Student: The target is a DUF5615 domain-containing protein from the Bacteroidota/Chlorobiota group: MTVLLDHDVPHSLRSEFPEGCEVVTAGYQGWADLDDAELLSKAEEEFETFVTLDTSLVHQQNVAPHNLGVVVIDVHPIVPDALKRHMGKVNSALSLAAEEKKTVVVSEDGISLLPS

The starting design is a 93-residue minibinder: GFREVEVDSPDLRVEIRLFVILDGDAYISYEITSKRDEEVRLISYQFLFDRFGNEIKRRKKPIEFRGRIRVRRLLYDAADADGLRIRIEVLDQ

Predicted starting complex, target first:
């Protein structure tokens, strides 16, 4: 599975993804400053899944990609050690988002699949 | 260090929830709350300053939301950061 990490996702989380995931950051791709529509369009062309902390994507349904699984991490705080505690849910959300080609939100309480 | 908010709209409130430097990187969280009934379009800017008040880093984020949103930003290579300013520019229709 190919996974793109949004620029604001701590790069140290790369080691928390399952073996067999190819994890690339938006910064490495030169995409750190793209607007949301451009970023999602490029991610859809080259990756199976996209992981972000940007909850504003939940509000913008008109830019939802059709061939990209999206995981929105909505837990706090965003420091690496705290985020690592939620990686079980993130990895479950990643599998679901990739299969459904939809957005999955990870919260303190669990995961939620958003309708397209 | 200082934590400042600059908002030119009385309908918006911004509260900084997190500003810490870990392993040379700045982790920032803030909430934007709107009293407006409709969707708000804005650009939020994050400025980092050293202990002498010199700007050392900035980023921006266009946002569309309704009600309340928590914005989370990571600014790399910010070991000298001591102050944070969040500025909101509302994009009126």

Where do they meet?

Tutor: The binder's strands lie across a target site offering acidic D8, D36, D54 and D74, several histidines, and a nonpolar stretch from P77 to P80. All structures and binding outcomes here come from computation, not measurement.

Student: Binder Y76 rests against target H7 and H11 and hydrogen-bonds to H11. What does Y76->L do?

Tutor: It ranks far worse, and the complex cannot be confidently modelled. Leucine probably cannot replace the ring and its hydroxyl.

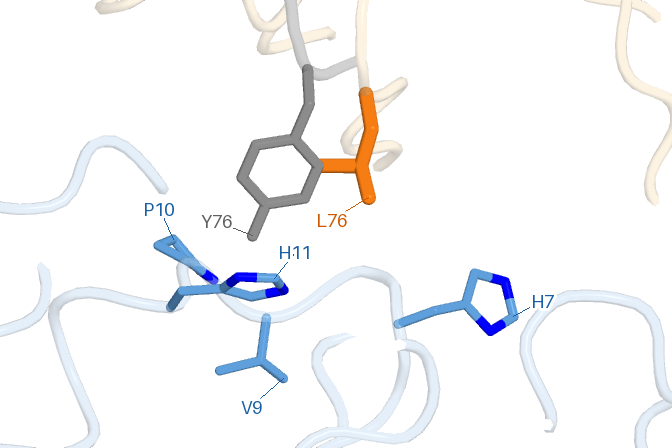
Y76->L, with the old side chain gray, the new one orange, and target H7, V9, P10 and H11 blue. In every panel, a dashed line is a polar contact in that particular model; a bond that most other predictions lack is treated as absent in the text.

Student: And E64->L? That glutamate only grazes target S56, H59 and Q60.

Tutor: The mutation is predicted to be neutral. Leucine packs against target Q60, while binder K61 loses its packing on target D54, perhaps an even trade. The parent sequence, our best so far, changes only when a mutant ranks better.

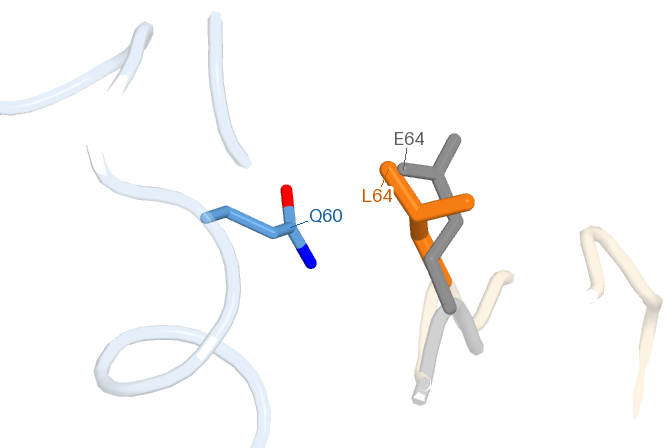
E64->L beside target Q60.

Student: What about A79->P, at a loop position with no lasting target contact?

Tutor: It ranks about the same. Proline makes no steady contact either, which may explain that.

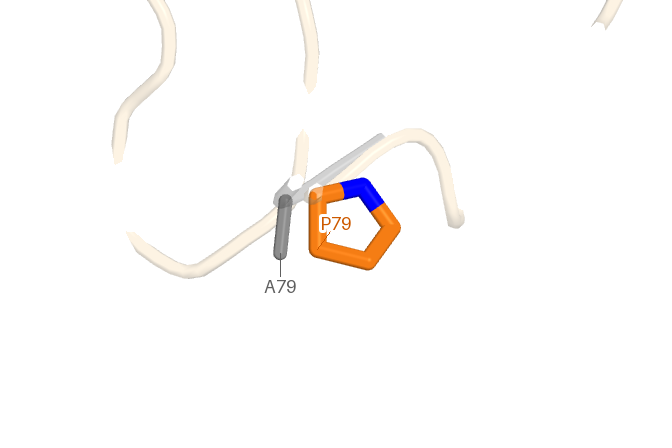
A79->P, with no target residue near enough to draw.

Student: Take Y27->R + E64->Q + R70->Y. Besides the marginal E64, it replaces Y27, which covers target P10, I78, V79 and P80, and R70, which hydrogen-bonds to target H76.

Tutor: Predicted affinity is far lower, with no reliable pose. Putting a charge on that nonpolar patch is a plausible cause, though the three effects cannot be separated.

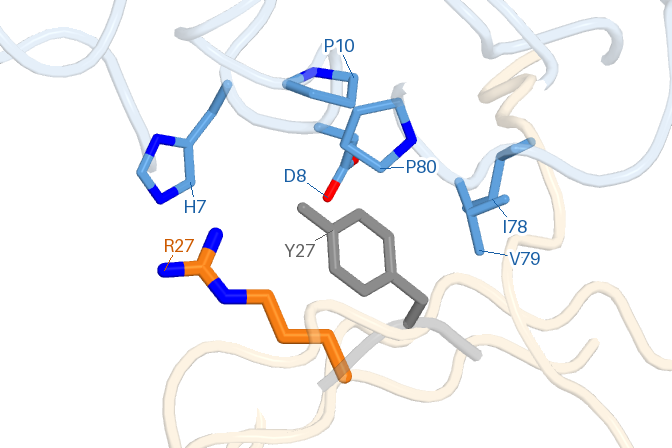
Y27->R overlaid on the parent's pose, near target P10, I78, V79 and P80.

Student: Back at the tyrosine against target H7 and H11, how does Y76->Q fare?

Tutor: Far worse in rank. Glutamine merely brushes target H7, and binder R59, R73 and L74 lose their bonds to target D8. Since neither leucine nor glutamine substitutes, tyrosine may steady this whole end of the interface.

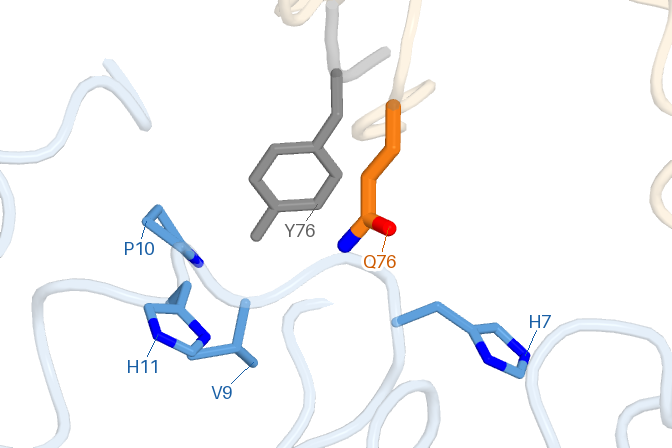
Y76->Q with target H7, V9, P10 and H11.

Student: E64->M + R73->F changes the marginal glutamate and an arginine salt-bridged to target D8. What happens?

Tutor: Predicted affinity is about unchanged. M64 meets target Q60, and F73 skims target D8 and I78. The salt bridge appears dispensable, unless the methionine compensates.

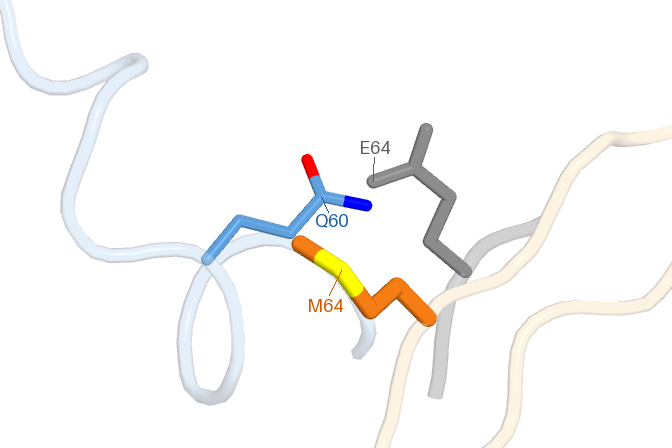
E64->M beside target Q60.

Student: And I28->V + R59->S + E64->R? Binder I28 grazes target I78, R59 salt-bridges target D8, and E64 is hardly engaged.

Tutor: This mutant is expected to be a weaker binder. V28 still grazes, R64 gains a backbone hydrogen bond to target Q60, and S59 loses contact. The missing charge pair may be responsible, but it isn't isolated.

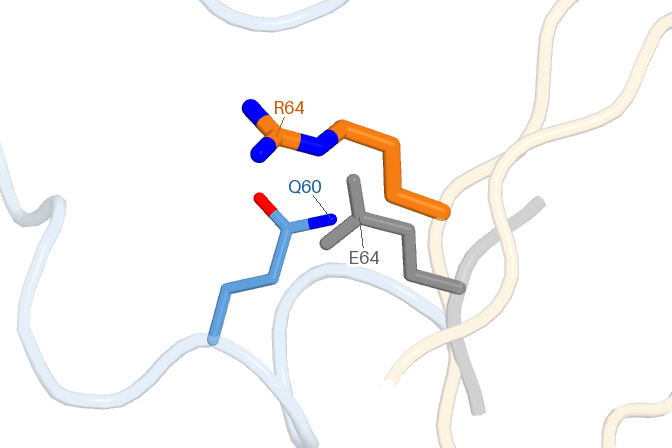
E64->R beside target Q60.

Student: Binder K61 forms salt bridges with target D36 and D54, as R73 does with target D8. What of K61->I + R73->K?

Tutor: The pair is predicted to be strongly deleterious, and the binder's placement becomes uncertain. I suspect K61->I, since it removes a charge serving both aspartates, whereas R73->K conserves one.

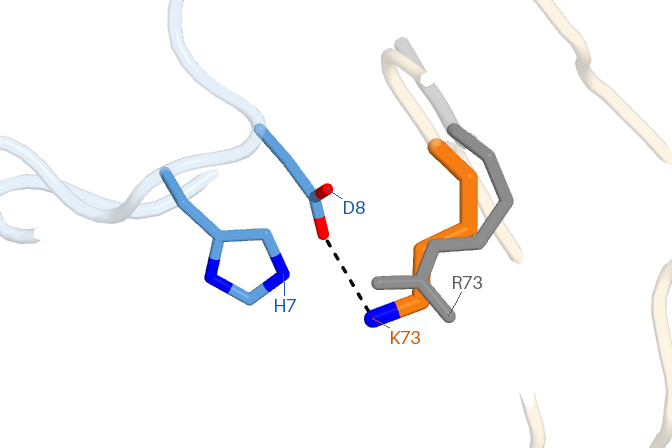
R73->K with target H7 and D8.

Student: In R17->L + E39->P + R70->S, only R70 has a steady partner, packing and hydrogen-bonding with target H76. How does it rank?

Tutor: Better, so all three mutations enter the parent sequence. S70 makes a backbone hydrogen bond to target T55, while L17 and P39 stay unengaged. The contacts don't establish which mutation helps.

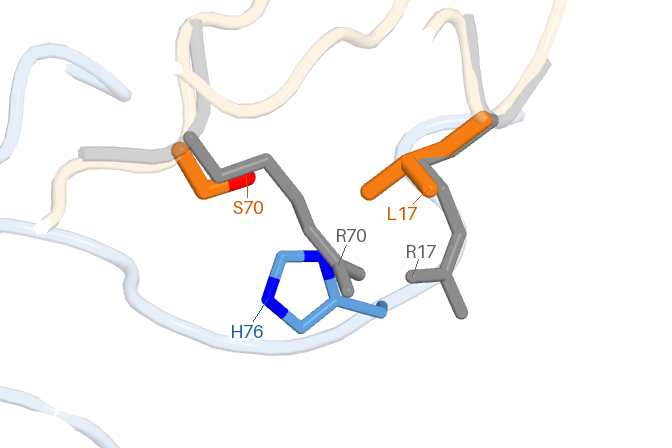
R70->S and R17->L, with target H76.

Student: Now R59->A + F65->A + Y76->F. In this parent, R59 only brushes target H7 and A32, F65 lies against target H59, and Y76 packs on target H7 and H11 and hydrogen-bonds to V9 and H11.

Tutor: That ranks far worse, without a dependable pose. Losing the ring at 65, the hydroxyl at 76, or both could explain it.

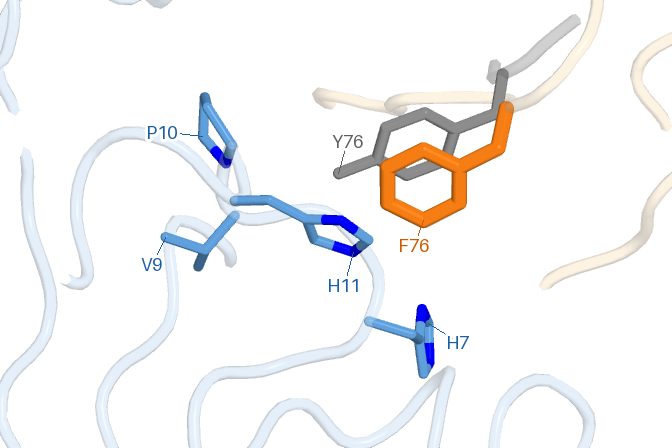
Y76->F with target H7, V9, P10 and H11.

Student: What about Y27->V + F65->H? Y27 covers target I78, V79 and P80, and F65 meets target H59.

Tutor: A much weaker binder is expected, and no clear binding arrangement emerges. Valine may be too small to cover the patch, although the more polar histidine could also contribute.

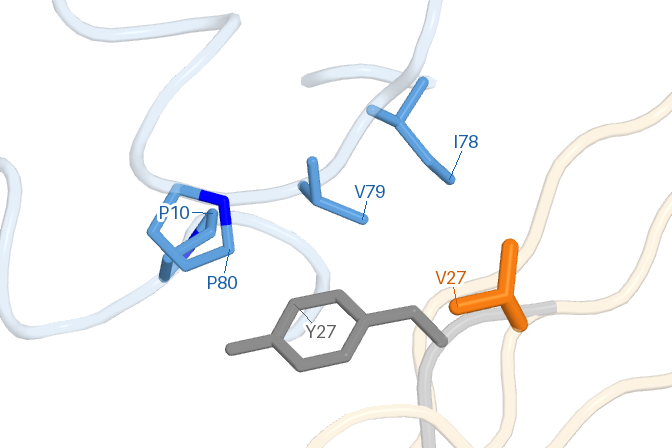
Y27->V with target P10, I78, V79 and P80.

Student: And L18->K + F65->Y + I69->Y? L18 skims target P77 through V79, while F65 and I69 rest on target H59 and S56, respectively.

Tutor: Predicted affinity is much lower. With no trustworthy pose, I can only suggest that charge near the nonpolar loop, or extra bulk against the target helix, fits poorly.

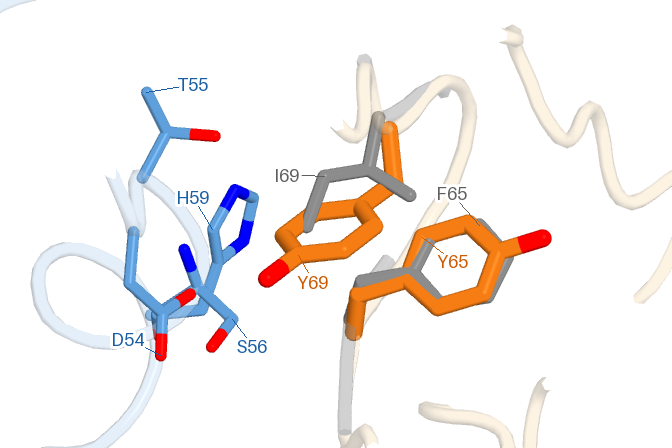
I69->Y and F65->Y overlaid on the parent's pose, with target D54, T55, S56 and H59.

Student: Consider R59->S + I69->V + R72->D. R59 is marginal and I69 touches target S56. R72 salt-bridges target D74, hydrogen-bonds to the target backbone at I73 and V75, and packs against its H76 and I78.

Tutor: This mutant ranks far worse. S59 is unengaged and V69 keeps its contact. D72 meets target L53, H76 and I78, but the salt bridge and backbone bonds are gone. An acid near target D74 is probably unfavorable.

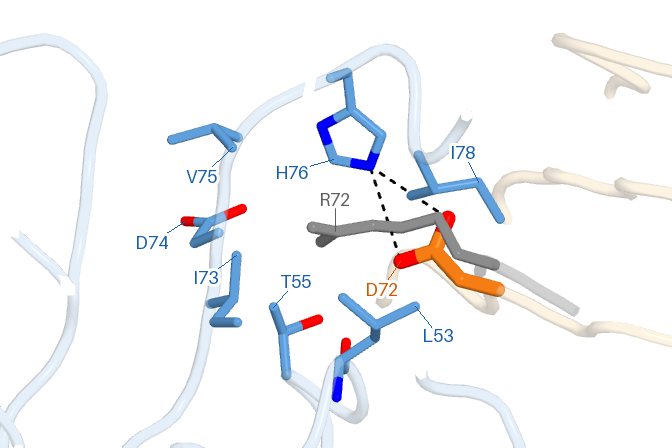
R72->D with target L53, I73, D74, V75, H76 and I78.

Student: Binder L74 packs against target D8 and P10, and its backbone hydrogen-bonds to D8. What does L74->V do?

Tutor: It is predicted to be deleterious. Valine keeps the target D8 contacts but no longer reaches P10, a likely cost of the shorter side chain.

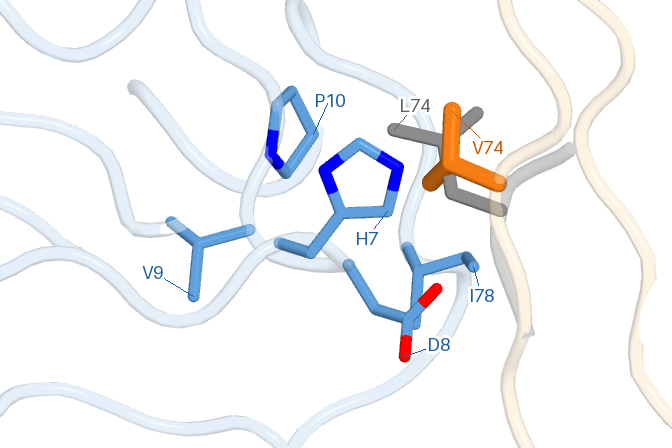
L74->V with target H7, D8, V9, P10 and I78.

Student: And R72->H + L74->V, changing that same leucine along with the arginine paired to target D74?

Tutor: It ranks far better and becomes the parent sequence. H72 hydrogen-bonds to target D74 and packs on I78, while V74 retains only packing on target D8. Binder L18 and I69 gain contacts with target P77 and T55, though Y76 trades its bonds to target H11 for one to H7. Since L74->V alone ranks worse, histidine earns the credit, at least alongside valine. Its compact ring may let the strand settle differently.

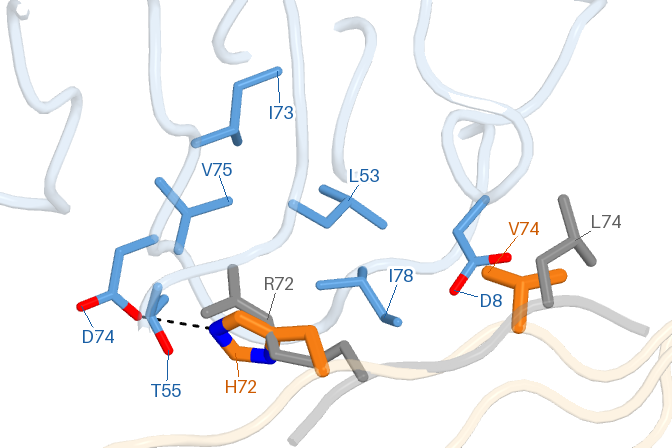
R72->H and L74->V with target D8, T55, D74 and I78.

Student: Binder S70 has a backbone hydrogen bond to target T55. What about S70->R, restoring the original residue?

Tutor: Predicted affinity is higher, and the parent sequence takes this mutation. R70 keeps that bond and, on the target, salt-bridges D74 and E108, hydrogen-bonds to the D74 backbone and packs on V75. Originally it met target H76, so replacing binder R72 may have opened this acidic spot to it.

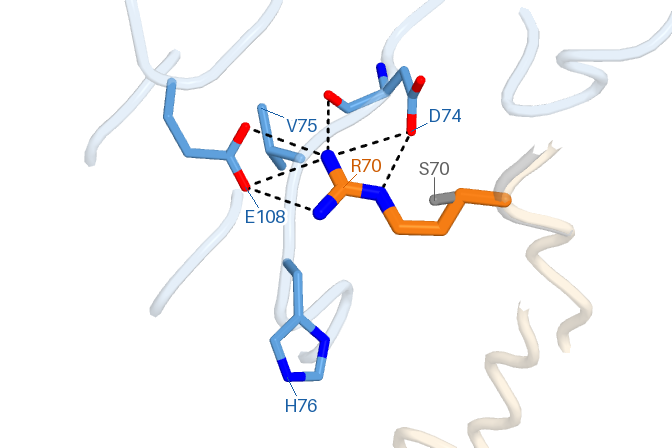
S70->R with target D74, V75, H76 and E108.

Student: How does I69->L fare, where isoleucine now lies against target T55, S56 and H59?

Tutor: It ranks about level and isn't kept. Leucine holds target T55 and S56 but loses H59, suggesting some latitude in shape.

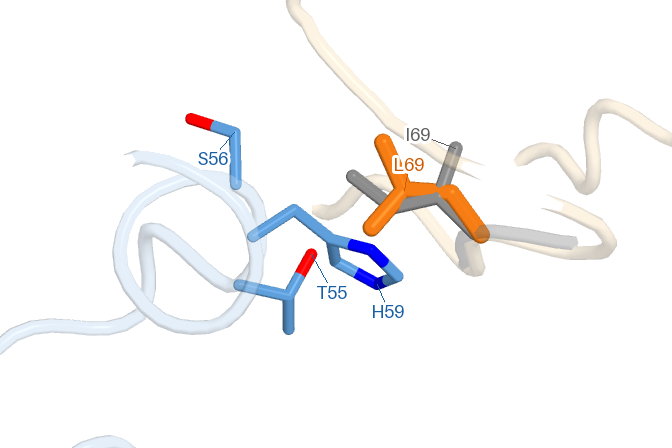
I69->L with target T55, S56 and H59.

Student: And S29->F + R66->V + R70->I? S29 grazes target H76 and I78, R66 has a backbone hydrogen bond to target H59, and R70 bridges target D74 and E108.

Tutor: The combination is predicted to be highly deleterious, leaving the pose unresolved. Isoleucine cannot form those salt bridges, and phenylalanine might crowd the target loop, but no single cause is isolated.

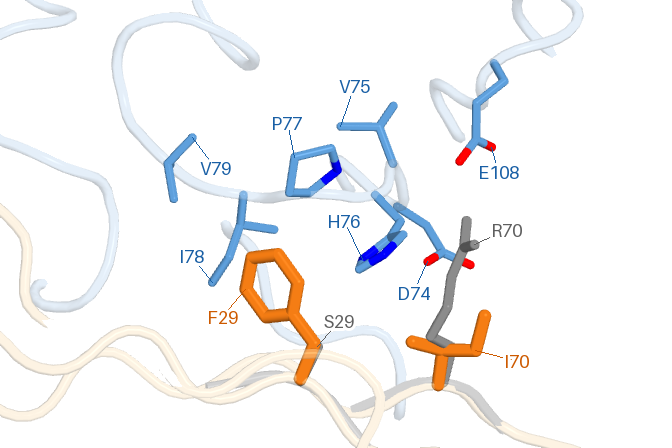
R70->I and S29->F overlaid on the parent's pose, with target D74 through V79 and E108.

Student: Which design is best overall?

Tutor: The one carrying R17->L + E39->P + R72->H + L74->V, with R70 restored. It has a confidently predicted interface and ranks far better than the start: GFREVEVDSPDLRVEILLFVILDGDAYISYEITSKRDEPVRLISYQFLFDRFGNEIKRRKKPIEFRGRIRVHRVLYDAADADGLRIRIEVLDQ

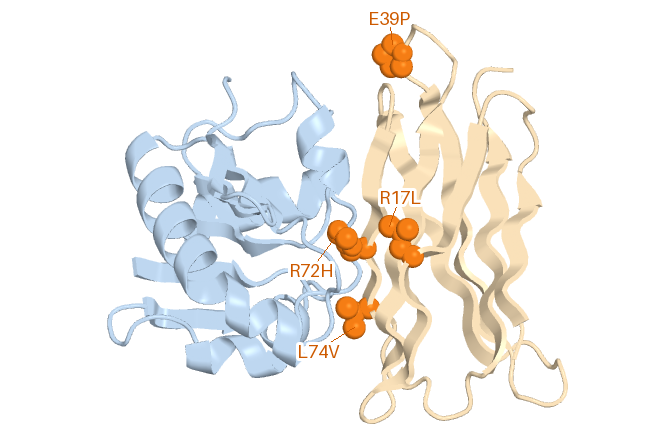
The final complex, target pale blue and binder pale orange, with side chains that differ from the start as orange spheres.

Student: So what does this target want from a binder?

Tutor: The predictions favor positive side chains facing its acids: binder K61 at target D36 and D54, and R70 at target D74 and E108. Beside R70, they favor compact, hydrogen-bonding H72, seen only together with V74. They also favor binder Y76 against target H7, and ring or aliphatic packing elsewhere: binder Y27, L18 and L22 over target P77 to P80, and binder F65 and I69 along the target helix from T55 to H59. Binder positions 64, 73 and 79 appear more tolerant.

Avoid trading Y76 for leucine or glutamine. With less certainty, because those mutations come in combinations, avoid an acid at 72, a small or charged residue at 27, and nonpolar replacements for K61 or R70.